A helical minibinder on a DnaA/Hda family protein

The surface that the binder covers on this DnaA/Hda family protein from Alphaproteobacteria combines a helix rich in small, nonpolar residues with a neighboring strand and the loops around them. The binder is a pair of helices, 63 residues in all. All structures and effects on binding described here come from a prediction model, not from experiment.

Target sequence: MSAQLAFRWDARISHGRTDFVVSAGNAAPVGLIEAWPNWPGRTLALCGPAGCGKSHLANVWADEIGEVLRLQLADLTEARVSRLTGGENILIDDAGVPVDEAALFHLLNLLKSGGGSLLMAARTAPARWKTRLPDLASRLRAVTVAQFDLPDDDLLAALLHKHFRDRQLDVGDAVIRYLVPRMIRSGADAARLAEALDRAALARGQAVTVRLAGEVLASGQSGP

Starting binder: QFEEVFKLYAMIFIYLMKKMIEEFKKKGGSEEDLKKLFEQILKIFMQLFKYFMRNIKNKEEAQ

Predicted structure:
């Protein structure tokens, strides 16, 4: 891996360096976040399986803006929507089929007319949610979607390098090449493996080796 | 709105390509690294193309 083109994201919206690592495999969702506030319909959905990075990216967006109202879709009601101005920036993490469909429909309309923004993080695209209100279903089909895939090999390698570097561990490329195809394909597992290897190497008074990595994988492999 | 969606994804691609080129220059890229850069830019293009096609299809189905 002589030329790894992955980097920590310097967010345009805050002019600050974030803790989010960008690679070619996750760059498209990052690009859509950077297009804020210019999302068609004022709404963007980050979609993908657990561990793909969608909630991490959503939280970076919310933290960098600083005035983001965080809601759960299960708690969204028409009464709550009636208290909003429409200029709010809203994050709904773990989005899916709403309990109150009318509330979500009215929220989408309110933000569009009021100039606010909605970011949703979900397992599935809003177009695929089984809803009863035709007007809501139509609006959800038009939501701009950034689809996450599972982290690619370059991203997992970059995350492992980052975590080992943060722990001041000198870990060879052979260890990383061994881990990447055998680990759970998530940023959380990269962090977990780095911590486990740090502890195991310290406990045994030895360097991080491919053999040690194999032992750690065998003892701790169980993913969601 | 085909044109609006197309402009959005085109702007995103240009932004990301510039970022990848900037990181390439910071790392003092060699000829071998140039091949890697092109492969990564193509990968980004293909992902954005998939997003573009999905969004066009979804908007057509919503009409």

Each candidate edits the baseline, the best binder so far, and is compared with it. The starting binder is the first baseline.

The first candidate combines Y15F and L16H, and the calculation strongly disfavors it. In the baseline, binder Y15 hydrogen-bonds to target E34, while binder L16 rests on target A27 and G31. The edits remove a hydroxyl and put a polar ring on a nonpolar patch, but no reliable pose emerges to show which matters.

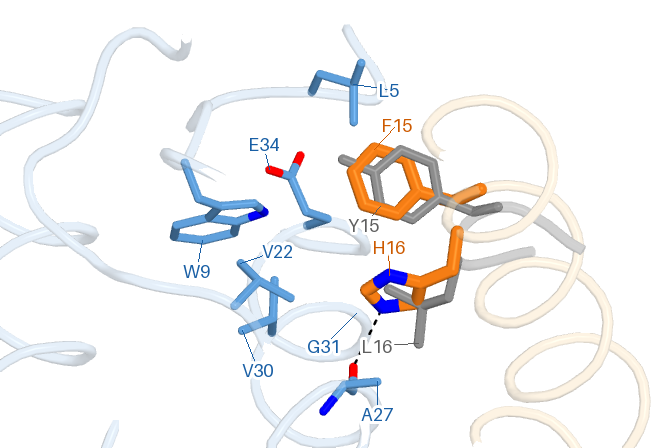
L16H and Y15F near target A27, G31 and E34, with old side chains in gray, new ones in orange and target residues in blue. In every panel, a dashed line is a polar contact in that particular model; the description keeps to bonds found in a majority of the models.

With Y15K, Y51F and R54H, predicted binding is weaker. Binder F51 keeps the tyrosine's packing on target A28, P29, L32, A146 and Q147, but cannot hydrogen-bond to the Q147 backbone. Binder K15 loses target E34, and binder H54 loses target Q147. Any of these losses could contribute.

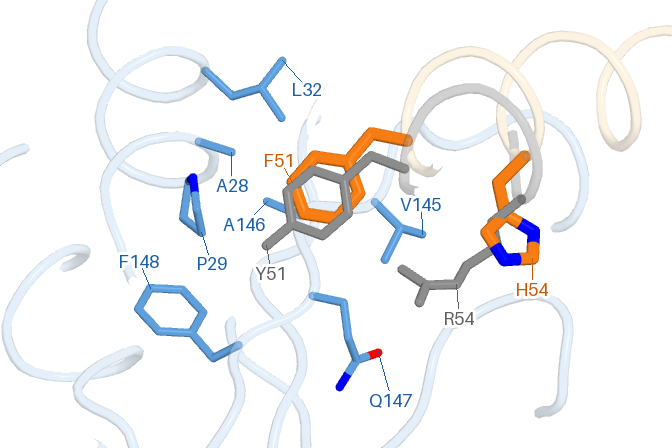
Y51F and R54H with target A28, P29, L32 and Q147.

A candidate carrying K36E and I44F is expected to be a much weaker binder. Its placement is uncertain, so only the old contacts offer clues. Binder K36 forms a salt bridge with target D154, which glutamate cannot reproduce. Binder I44 sits against target A24 and A27, where an aromatic ring may lack room.

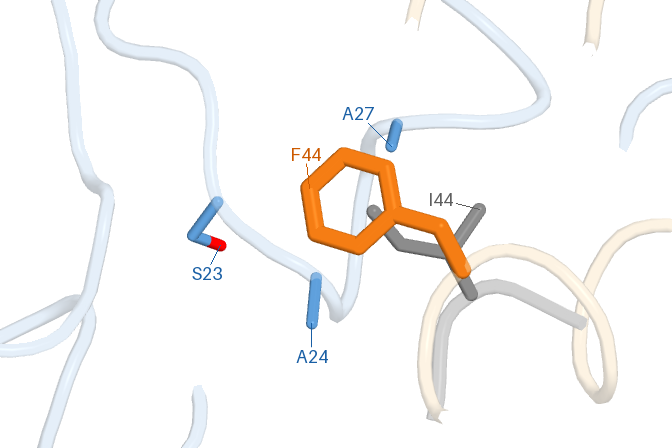
I44F beside target S23, A24 and A27.

E23D with A62P is heavily disfavored by the calculation and gives no dependable pose. In the baseline, binder E23 lies against target F7, and binder A62 touches target R141 while its backbone hydrogen-bonds to target S138. Aspartate shortens the reach of one position, and proline may distort the backbone at the other.

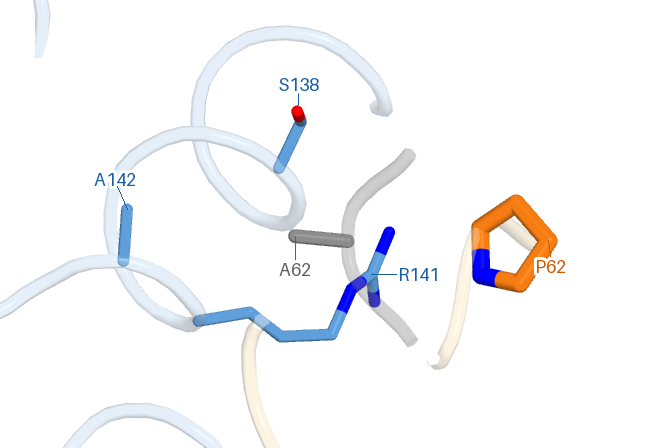
A62P, laid onto the baseline's pose, near target S138, R141 and A142.

For L16H, E23Q and Y51N together, predicted binding is stronger, and this candidate becomes the baseline. Binder H16 packs against target A27 and V30 and hydrogen-bonds to the A27 backbone, which leucine's side chain cannot do. Binder N51 keeps only target A28 from the tyrosine's broad footprint, and binder Q23 leaves target F7. Further along, binder N55 settles against target V145 and binder K59 gains a hydrogen bond to target T144. The smaller residue at 51 may let the second helix sit better along the strand, though the edits cannot be credited separately. Histidine at 16 is evidently acceptable in this company.

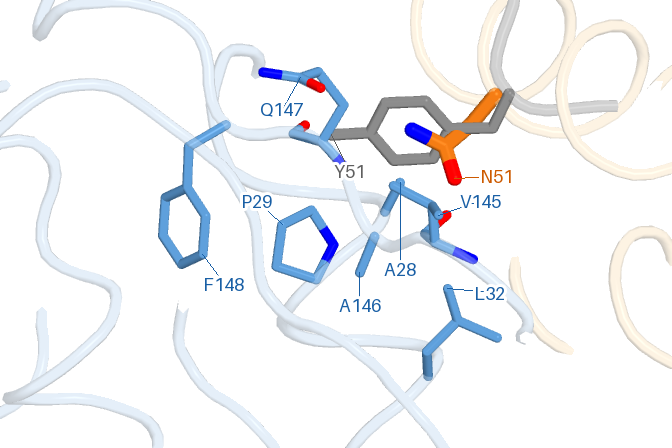
Y51N among target A28, P29, L32, V145 and Q147.

Pairing L8A with K27R makes predicted binding far weaker, with no trustworthy pose. Binder K27 has no lasting contact in this baseline, whereas binder L8 covers target L32 and P40. Losing that hydrophobic cover is the likelier cause, since alanine's methyl group buries much less surface.

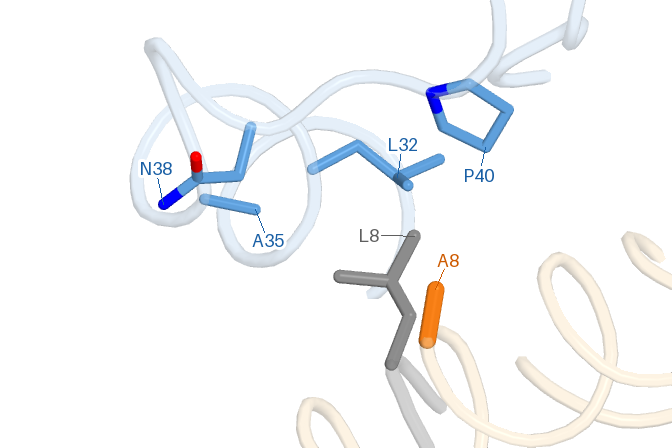
L8A near target L32, A35 and P40.

The calculation strongly disfavors K36H with N55V. Neither residue at binder position 36 holds a contact. Binder V55 still touches target V145, but lacks the amide with which asparagine hydrogen-bonds to that residue's backbone. The pose shifts, and the bonds from binder K59 to target T144 and from binder A62 to target S138 disappear, suggesting that N55 helps hold this end in place.

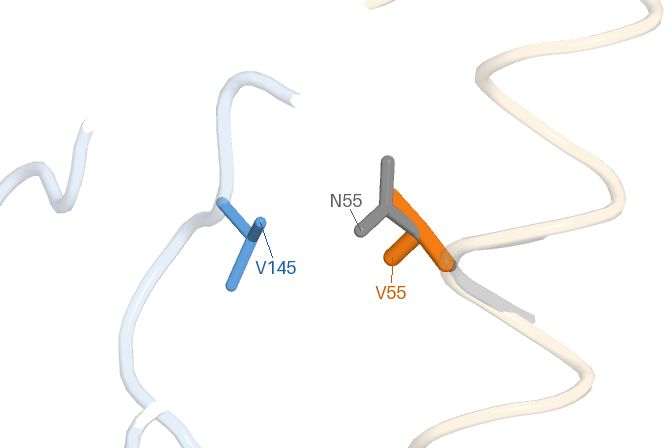
N55V beside target V145, with the old binder laid onto the new pose.

N55I and A62N give a candidate that is expected to bind much more weakly. Binder I55 only grazes target T144 and V145, and binder K59 loses its hydrogen bonds to target A142 and T144. The backbone of binder N62 bonds to target R141 instead of S138. A nonpolar side chain at 55 again coincides with a loosening of the nearby polar contacts.

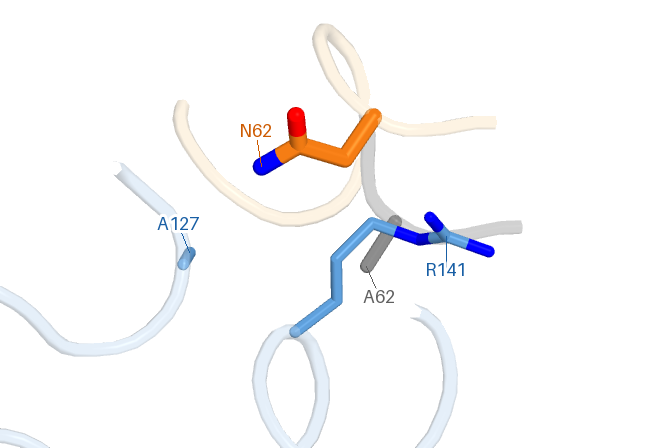
A62N near target A127 and R141, with the old binder laid onto the new pose.

V5L with K27E is favored by the calculation, and both edits pass into the baseline. Binder L5 brushes target T144 as well as P40, which valine already grazes, and binder E27 only skims target Q4. These light contacts explain little. Elsewhere, binder R54 eases off target Q147 and binder N51 gains a hydrogen bond to the target V145 backbone. Two asparagines now engage that strand residue, which may account for the gain.

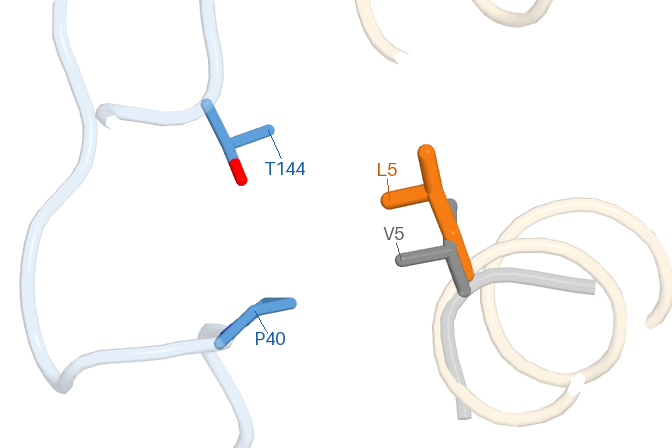
V5L with target P40 and T144.

Q23R and Q47E leave predicted binding essentially unchanged, so the baseline stays. Binder R23 packs against target F7. Binder E47 touches target G25, but replaces glutamine's hydrogen bond to target D149 with a negative charge close to that aspartate. The gain and the repulsion may cancel, or both may be minor.

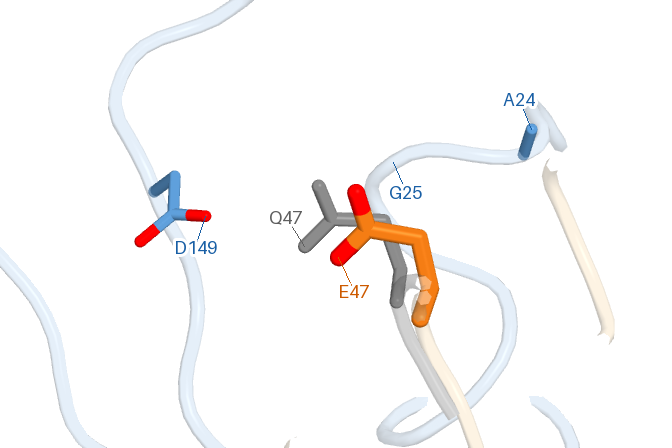
Q47E near target A24, G25 and D149.

The candidate with H16Y and K59Q is expected to be a weaker binder. Binder Y16 keeps a hydrogen bond to the target A27 backbone and adds one to G31, while its packing moves from V30 to G31. Binder Q59, shorter than lysine and uncharged, loses the hydrogen bonds to target A142 and T144. Since tyrosine remains well engaged, the lysine seems the more probable loss.

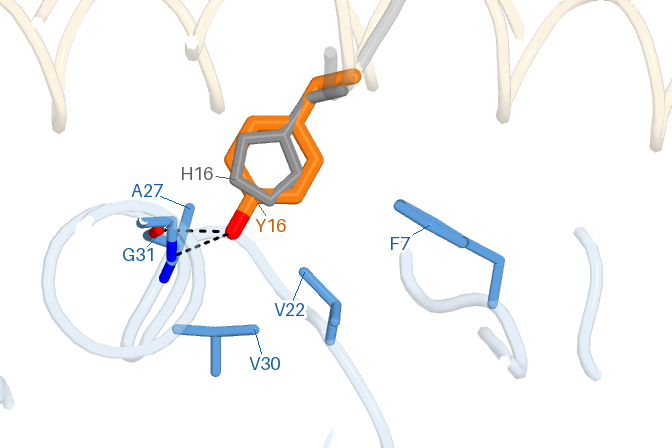
H16Y with target A27, V30 and G31.

Y15N, L48I and N55W are disfavored as a group. Binder N15 gives up the tyrosine's contacts with target W9 and E34, while binder I48 still meets target A28. Binder W55 hydrogen-bonds to the backbone of target V143 rather than V145. The pose moves, and binder N51 and K59 lose their own backbone bonds to the target. Tryptophan offers a hydrogen-bond donor, but apparently in a place that suits its neighbors poorly.

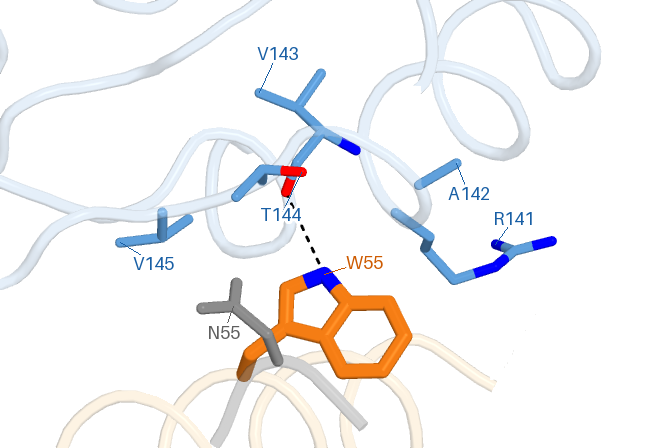
N55W beside target V143, T144 and V145.

Predicted binding falls sharply with Y9I and N55L, and the binder has no well-defined placement. Binder Y9 only lightly touches target L32 and V145 in the baseline. Leucine at 55 is about the size of asparagine but cannot make its hydrogen bond, so the result fits a need for polarity there, although Y9I may also contribute.

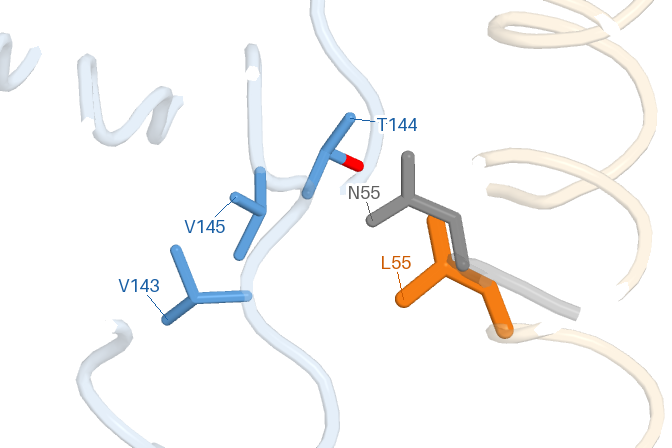
N55L, laid onto the baseline's pose, near target V143, T144 and V145.

The calculation is indifferent to Y15K, R54H and E61Y, which are not kept. Binder K15 leaves target W9 and E34, but binder K19 forms a salt bridge with E34 and binder E27 forms one with target R8, perhaps in compensation. Binder H54 rests on target V145, and binder Y61 grazes target R141 just as glutamate does. The tyrosine at 15 appears dispensable in this setting.

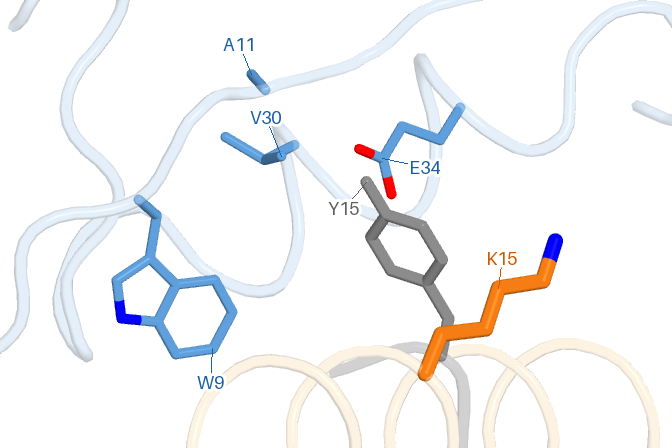
Y15K with target W9, A11 and E34.

D33M with N51L is expected to be a far weaker binder. Binder residue 33 merely trades contact with target M1 for a slight touch on Q4. Binder L51 turns to target Q147, giving up both the packing on A28 and the hydrogen bond to V145. Binder N55 and K59 also lose contacts, suggesting that this row of polar residues works as a unit.

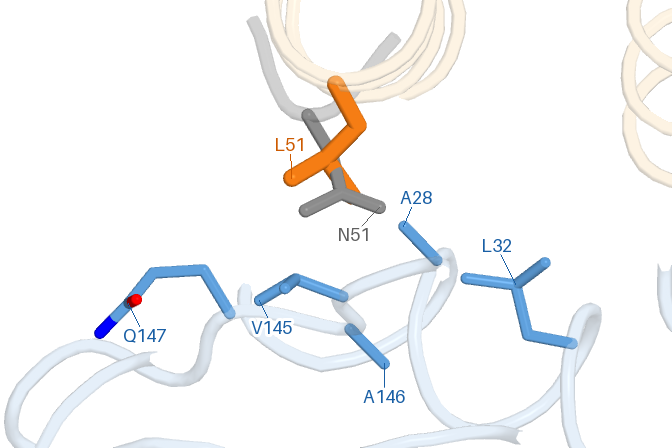
N51L among target A28, V145 and Q147.

Q47A and R54S yield stronger predicted binding and join the baseline. Binder A47 forgoes the hydrogen bond to target D149 and packs on target A24. Binder S54 makes no lasting contact, where arginine only skims target A125, V145 and Q147. The contacts do not clearly explain the gain, though shortening two long, flexible side chains may ease the fit.

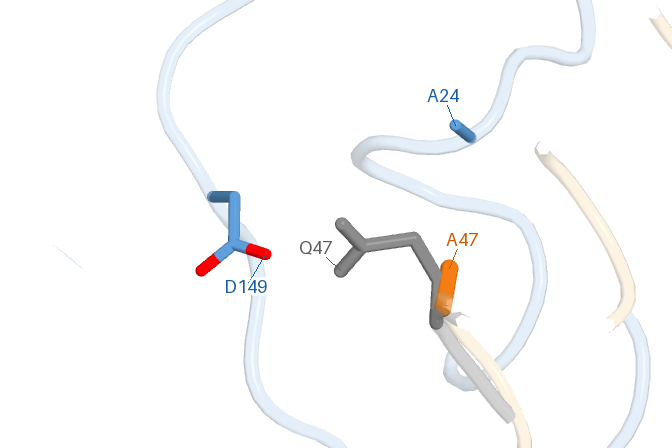
Q47A with target A24 and D149.

With M11Q, Y15F and K36E, predicted binding is about the same, and the baseline stands. Binder position 11 stays clear of the target, binder F15 still packs on target E34, and binder E36 just brushes target S2 and L5. Both Y15F and K36E appear earlier in strongly disfavored candidates, but the hydrogen bond and salt bridge they would have removed are absent from this baseline. An edit's cost seems to depend on its setting.

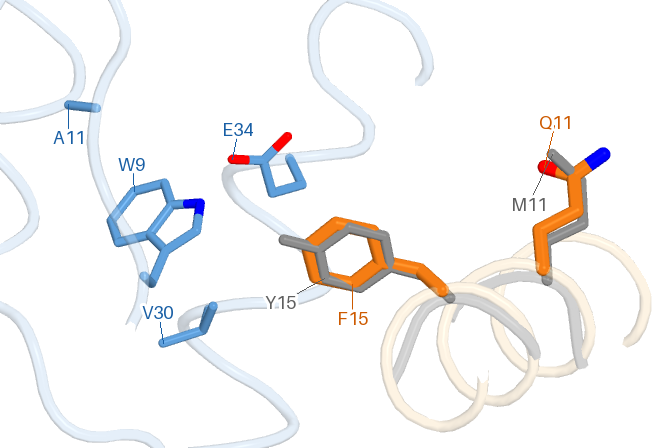
Y15F and M11Q near target W9, A11 and E34.

D33H and N51P are strongly disfavored by the calculation. Binder position 33 has no lasting contact before or after. Binder P51 still touches target A28 but loses the hydrogen bond to V145, and binder N55 no longer packs on that valine. Proline lacks the side-chain amide and tends to kink a helix, either of which could disturb this region.

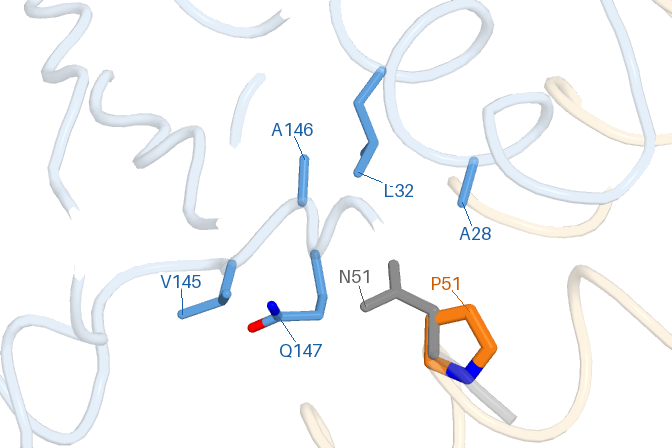
N51P near target A28, L32 and V145.

The best design is therefore the baseline established by Q47A and R54S, which also carries V5L, L16H, E23Q, K27E and Y51N. It is expected to be a much stronger binder than the starting design, and its interface is modelled with confidence.

Final binder: QFEELFKLYAMIFIYHMKKMIEQFKKEGGSEEDLKKLFEQILKIFMALFKNFMSNIKNKEEAQ

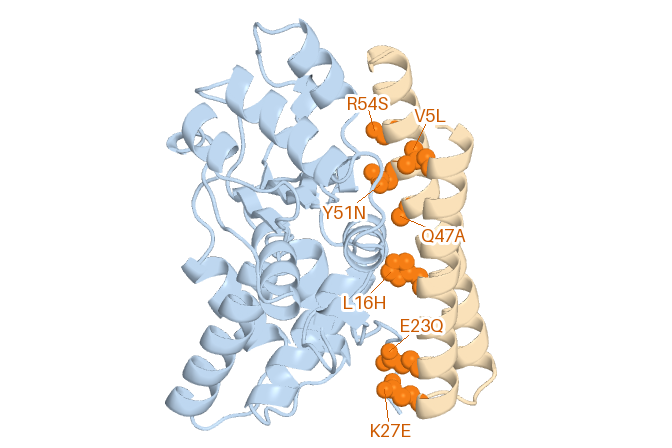
The final complex, with the target in pale blue, the binder in pale orange and the side chains that differ from the start as orange spheres.

The predictions favor a binder that covers the target's helix with nonpolar side chains and meets its exposed backbone with polar ones. Binder L8, Y9 and I12 cover target L32 and its surroundings, while binder I44, A47 and L48 fit around target A24, A27 and A28. Binder H16 combines packing with a hydrogen bond to the A27 backbone. Along the strand and adjoining loop, the preference is for asparagines at binder positions 51 and 55, both bonded to target V145, lysine at 59 reaching target A142 and T144, and alanine at 62 beside target S138 and R141. At the rim, binder K43 and K50 pair with target D154 and D149.

Binder positions 15 and 54 appear more tolerant. Because the edits come in groups, individual assignments remain inferences, but the calculations argue most consistently against replacing the asparagines at 51 and 55 with nonpolar or bulky residues. They also discourage proline at 51 or 62, alanine at 8, phenylalanine at 44 and the loss of lysine at 59.